Fitting a helical minibinder to the pocket of myoglobin

A deep, oily cavity with a charged rim poses two chemical problems at once: a binder must match the shape of the interior, and it must make up for the water it strips from polar groups at the entrance. Myoglobin from Varanus varius presented such a site in the pocket that normally holds its heme. All structures and effects on binding described here were computed, not measured.

Target sequence: GLSDEEWKKVVDIWGKVEPDLPSHGQEVIIRMFQNHPETQDRFAKFKNLKTLDEMKNSEDLKKHGTTVLTALGRILKQKGHHEAEIAPLAQTHANTHKIPIKYLEFICEVIVGVIAEKHSADFGADSQEAMRKALELFRNDMASRYKELGFQG

Starting binder sequence: NDNLIAVYQLENFFVHMGAQEAIESGDRDEIIDAYKDLIKFKRQIIKELKKELKKLGGKGNKKKIKEIKDFIKELKEDIKALKKALKKL

The binder had 89 residues, with its first helix lying in the pocket and its second and third reaching the rim. Each variant was made from, and compared with, the best design so far, called the reference.

The first variant combined D37H and D78S. Binder Asp37, on helix 2, hydrogen-bonded to target His97, while Asp78 on helix 3 had no lasting partner. The pair was predicted to be harmful. No reliable binding position emerged, so loss of the hydrogen bond was only a possible cause.

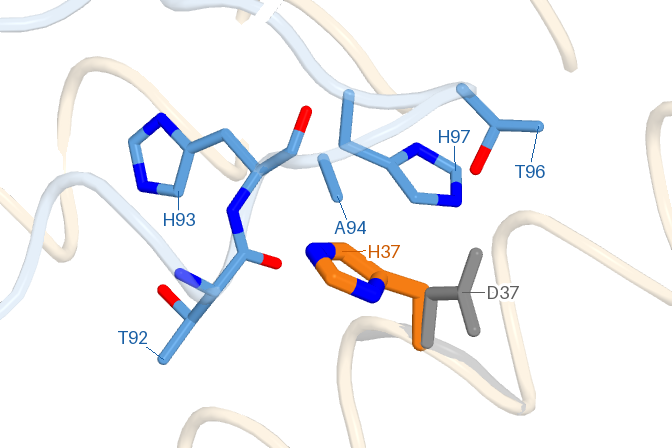
D37H overlaid on the reference pose near target His93 and His97, with the old side chain gray, the new one orange and target residues blue. Dashes in these pictures mark polar contacts in a single prediction; a bond that most other predictions lack is treated as absent in the text.

Next came A6R, E21A and D37N. On helix 1, Ala6 lay against target Ala71 and Arg74, and Glu21 formed a salt bridge with target Lys102 and a hydrogen bond with Tyr103; binder Asp37 held target His97. Predicted affinity was lower, and the binder could not be placed with confidence. Removing two acids and adding an arginine may have suited the basic rim poorly.

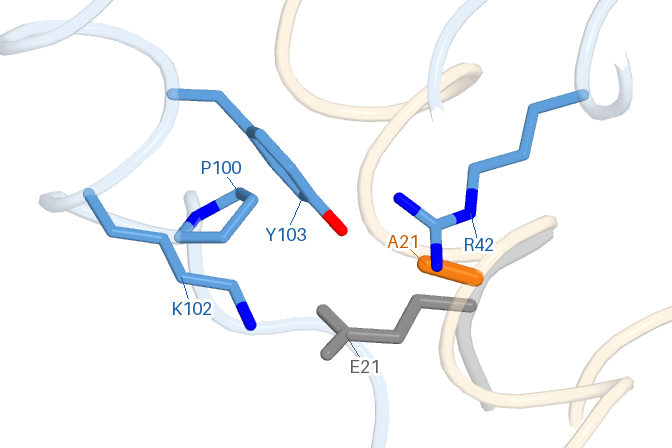
E21A overlaid on the reference pose, with target Arg42, Lys102 and Tyr103.

D2E, F13W and V15M all altered helix 1. Binder Phe13 sat among target Ile29, Phe43, Val68 and Ile107, whereas binder Asp2 and Val15 only grazed target Arg74 and Ile99, respectively. The variant was predicted to bind worse and had no dependable pose. Tryptophan may have crowded the pocket, although its effect was not isolated.

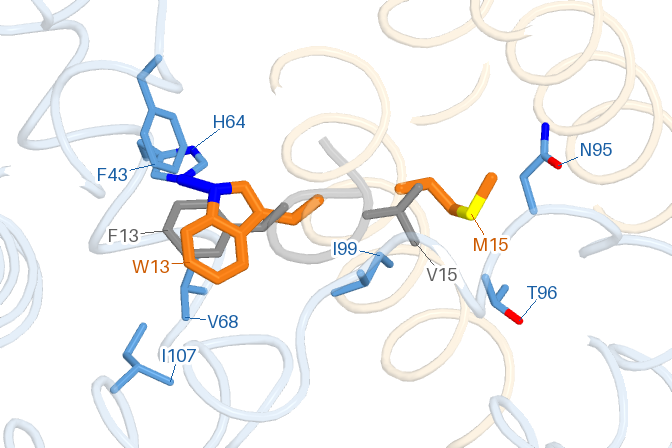
F13W and V15M with target Phe43, Val68, Ile99 and Ile107.

F14H changed a single helix 1 ring that rested on target Tyr103, Leu104 and Ile107. It was computed to be unfavorable, and the arrangement of the complex became uncertain. Burying a polar imidazole among these largely nonpolar neighbors probably cost more than it returned.

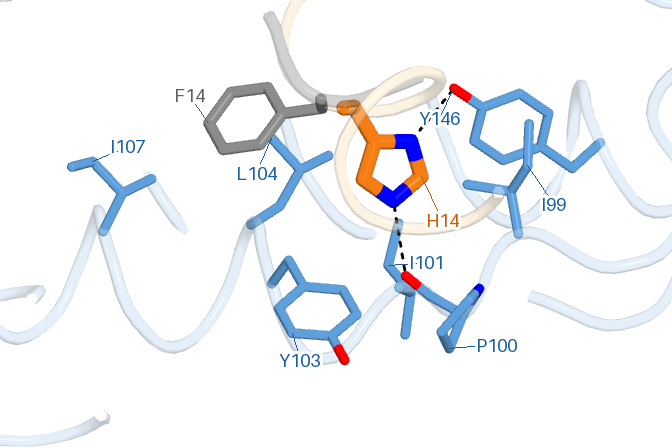
F14H with target Tyr103, Leu104 and Ile107.

A6I and F41H replaced the binder alanine beside target Ala71 and Arg74 and the helix 2 phenylalanine against target His93. Together they were expected to hurt. Without a trustworthy pose, added bulk at one position could not be distinguished from added polarity at the other.

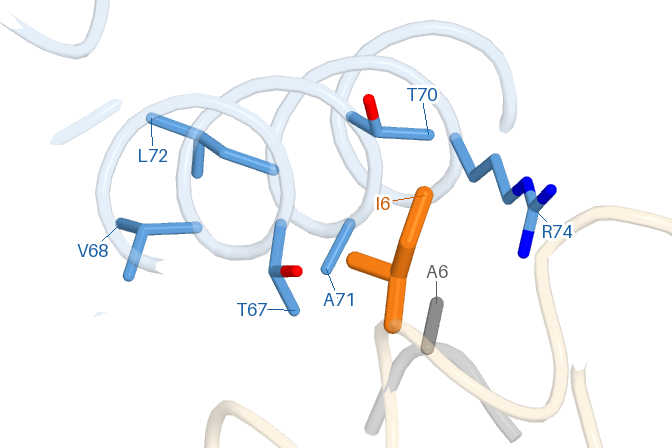
A6I overlaid on the reference pose, with target Thr67, Ala71 and Arg74.

Q20G removed a helix 1 side chain that leaned on target Arg42. This replacement was predicted to be helpful and entered the reference. Gly20 scarcely reached the arginine, but the backbone of binder Met17 now hydrogen-bonded to it, while binder Phe14 and Glu21 gave up interactions with target Tyr103. Glycine usually destabilizes helices, but here it may have let the arginine approach the backbone.

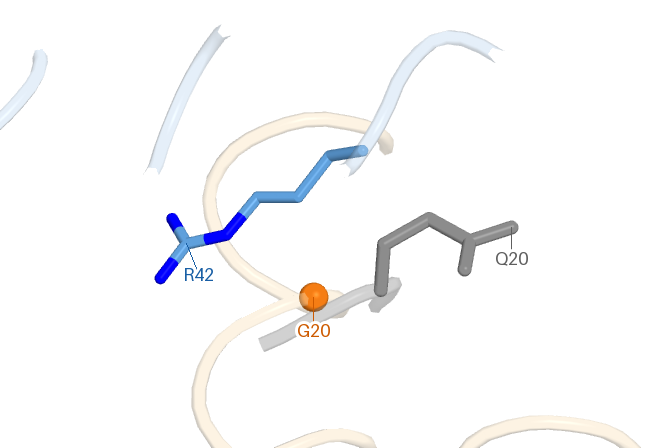
Q20G beside target Arg42.

V7Y and E11M were made together on helix 1. In the reference, Val7 touched target Glu85 and Ile86, and binder Glu11 touched target Leu89 and hydrogen-bonded to Tyr146. Predicted affinity was higher, and both were kept. The binder shifted, placing Tyr7 against target Ile75, Ile86, Met142 and Arg145, with a hydrogen bond to Asp141. Binder Met11 lay along target Arg145, Tyr146 and Leu149, its backbone bonding to Tyr146. The pair probably filled this wall more fully while removing a charge from oily surroundings.

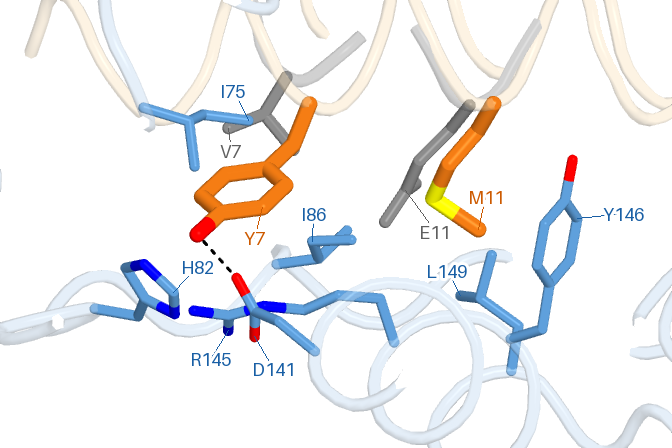
V7Y and E11M with target Ile75, Asp141, Arg145, Tyr146 and Leu149.

M11I then exchanged the methionine lying along target Arg145, Tyr146 and Leu149 for a branched side chain. The variant was predicted to bind worse. The pose moved, leaving Ile11 on target Met142 and Arg145, and binder Phe14 and Val15 lost interactions with target Tyr146. Methionine's reach and flexibility seemed to matter beyond hydrophobicity alone.

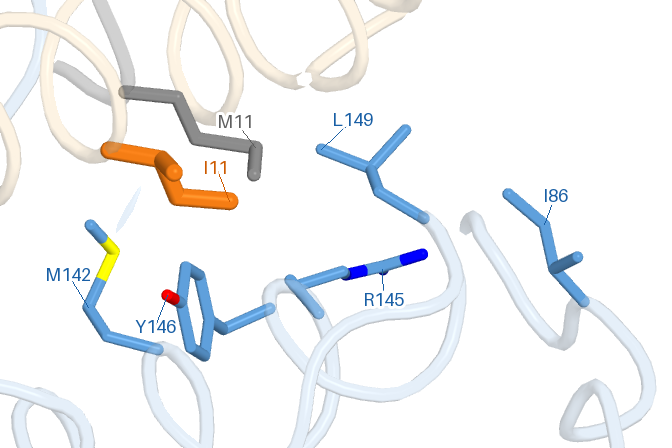
M11I with target Met142, Arg145, Tyr146 and Leu149.

Y7S shortened the binder residue that stretched from target Ile75 to Asp141 and Arg145. The change was expected to hurt. Ser7 touched only target Ile86, suggesting that a hydroxyl was of little use without a ring to fill the space and carry it to the aspartate.

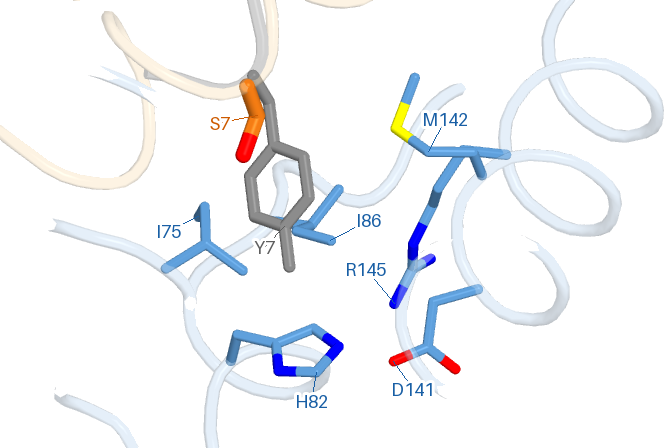
Y7S with target Ile75, Ile86, Asp141 and Arg145.

Y7T replaced the same tyrosine, while Q44A trimmed a helix 2 glutamine resting on target Leu89. This combination was computed to be unfavorable. Thr7 retained only target Arg145, and binder Ala44 hardly met the leucine. Lost packing was the likely cause, as with serine, though either replacement could have contributed.

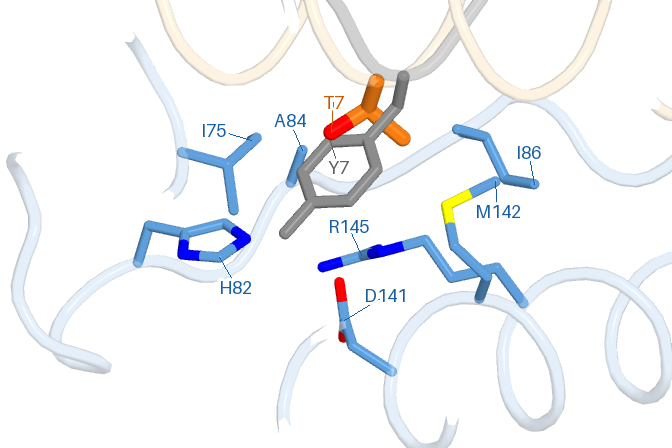
Y7T with target Ile86, Asp141, Met142 and Arg145.

Another variant carried Q9K, E24Y and Q44N. Binder Gln9 and Gln44 touched target Thr67 and Leu89, respectively, and Glu24 on helix 1 formed a salt bridge with target Arg42. Predicted affinity fell. Asn44 kept its contact, but Lys9 only brushed the threonine and Tyr24 found no stable partner. The missing charge pair offered one plausible explanation.

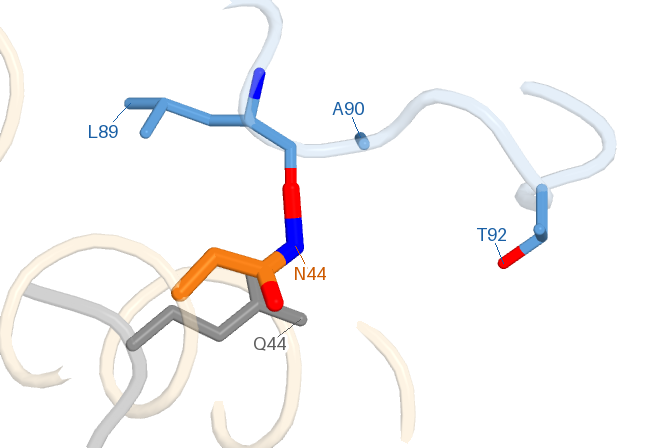
Q44N with target Leu89, Ala90 and Thr92.

E24I and E74T replaced two binder glutamates, one paired with target Arg42 and the other, on helix 3, hydrogen-bonded to target His64. The variant was predicted to bind far worse. Ile24 merely skimmed target Glu38, and binder Thr74 made no persistent contact. New packing elsewhere apparently could not offset the lost polar interactions, whose separate shares remained unknown.

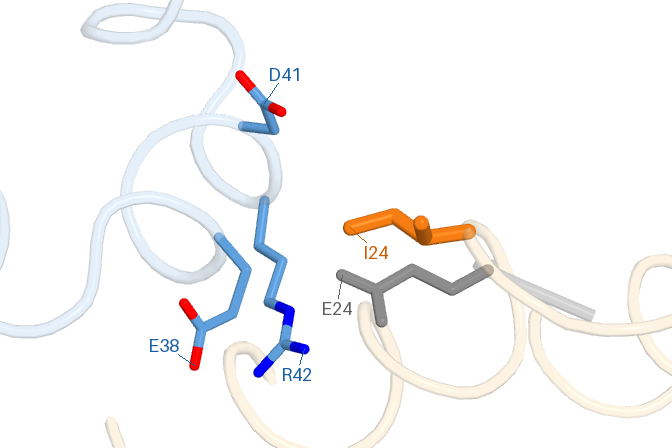
E24I with target Glu38, Asp41 and Arg42.

F14H was tried again, now with E74K. Binder Phe14 contacted target Leu104, Ile107 and Tyr146, and binder Glu74 still bonded to target His64. The pair was predicted to be harmful. His14 hydrogen-bonded to target Tyr146 and the Pro100 backbone but left Ile107, while binder Lys74 lost the bond to the histidine. The new bonds may not have repaid the burial of a polar ring, and the charge reversal could have added to the cost.

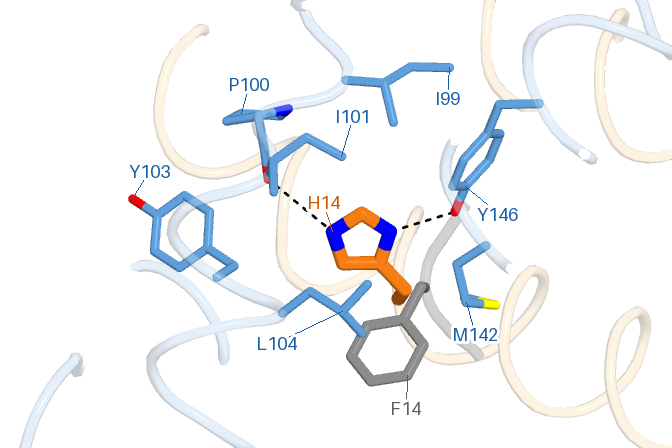
F14H with target Pro100, Tyr103, Leu104 and Tyr146.

F14Y, D37E and D78A involved all three helices. Besides the pocket phenylalanine, they replaced binder Asp37, by now hydrogen-bonded to target His93 and the Ala94 backbone, and binder Asp78, now paired with target Lys45. The set was computed to be strongly unfavorable. Tyr14 bonded to the backbone of target Ile99, Pro100 and Ile101, but binder Glu37 and Ala78 lost the rim interactions. Hydrogen bonds gained inside seemed a poor exchange for those at the edge.

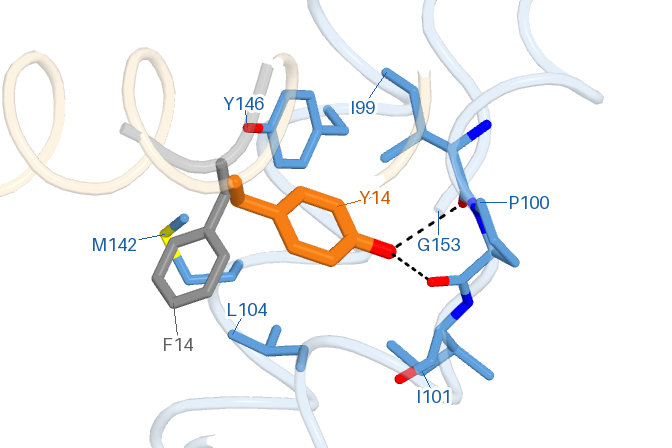
F14Y with target Ile99, Pro100, Ile101 and Tyr146.

N3L and A85E lay near opposite ends of the binder. Asn3 touched target Gln78, and Ala85 on helix 3 had no regular contact. Predicted affinity rose, and both were carried forward. Leu3 reached target Ile75 and His82 as well as Gln78, and binder Glu21 regained its bond to target Tyr103. Because binder Glu85 stayed out of the interface, the leucine's broader nonpolar contact was the likelier cause, though it was not tested alone.

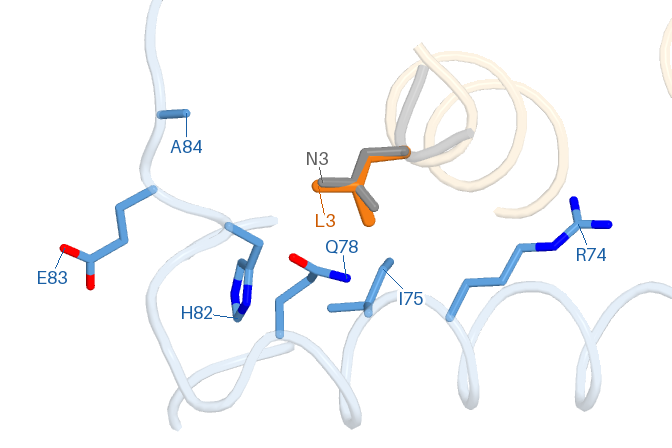
N3L with target Ile75, Gln78 and His82.

E48R reversed the charge of a helix 2 residue that only just reached target Ala90. It was predicted to be harmless but offered no clear gain, so the reference stood. Arg48 hydrogen-bonded to the backbone of target Ala87 and Pro88, perhaps merely replacing equally good bonds to water.

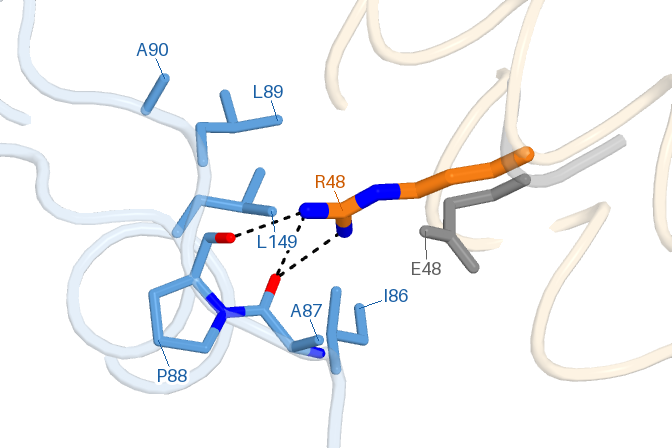
E48R with target Ala87, Pro88 and Ala90.

L10F, F14G and G18Q redistributed bulk along helix 1. Leu10 touched target Val68, Ala71, Phe138 and Met142; binder Phe14 touched target Pro100, Tyr103, Leu104 and Ile107; and binder Gly18 made only glancing contact. The variant was predicted to bind better and became the reference. Phe10 added target Leu72, Ile75 and Leu104, with a backbone hydrogen bond to Tyr146, and binder Gln18 lay on target Lys98 and Pro100. Binder Gly14 touched little, while neighboring Phe13 traded target Ile29 and Val68 for Tyr103 and Leu104. Removing one ring may have made room for the other two, but no replacement could be credited separately.

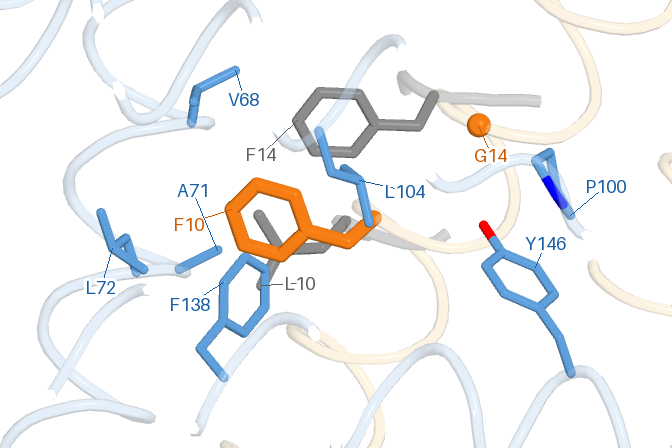
L10F and F14G with target Val68, Leu72, Pro100, Leu104 and Phe138.

V15Q was combined with E48R. In this reference, binder Val15 rested on target Phe151 and binder Glu48 on target Ala87. Predicted affinity was much lower. Gln15 left the phenylalanine, Arg48 found no lasting partner, and binder Phe10 lost its backbone bond to target Tyr146. Suspicion fell mainly on the polar glutamine at a hydrophobic contact, although the arginine had appeared harmless only in an earlier reference.

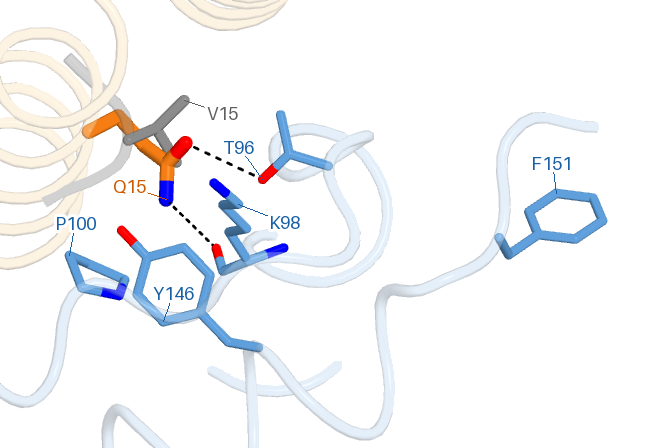
V15Q with target Lys98, Pro100, Tyr146 and Phe151.

The best design overall thus carried N3L, V7Y, L10F, E11M, F14G, G18Q, Q20G and A85E. It was predicted to bind far better than the starting binder, with a confidently modelled interface.

Final binder sequence: NDLLIAYYQFMNFGVHMQAGEAIESGDRDEIIDAYKDLIKFKRQIIKELKKELKKLGGKGNKKKIKEIKDFIKELKEDIKALKKELKKL

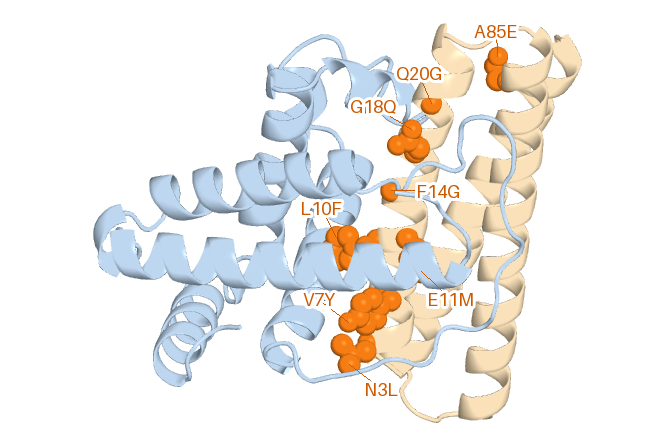
The whole final complex, with the target pale blue, the binder pale orange and side chains that differ from the start as orange spheres.

For this target, the predictions favored a largely hydrophobic first helix shaped to the pocket. On the binder, that meant leucine at position 3, a tyrosine at 7 long enough to reach target Asp141, phenylalanines at 10 and 13, flexible methionines at 11 and 17, and a compact nonpolar valine at 15. Small residues also had a place: glycine was favored at 20, and at 14 when accompanied by Phe10 and Gln18.

Around the rim, the favored design set binder acids against target bases, pairing Glu21 with Lys102, Glu24 with Arg42, Glu67 with Arg74, Asp70 with Lys63 and Glu77 with Lys45, and it kept binder Asp37 beside target His93. The predictions argued against shortening binder position 7, putting isoleucine at 11 or burying a polar ring at 14. Less directly, since the evidence came from combined replacements, they also disfavored a polar residue at 15 and the loss of acids engaged at the rim. Extra hydrogen bonds alone were no assurance of higher predicted affinity.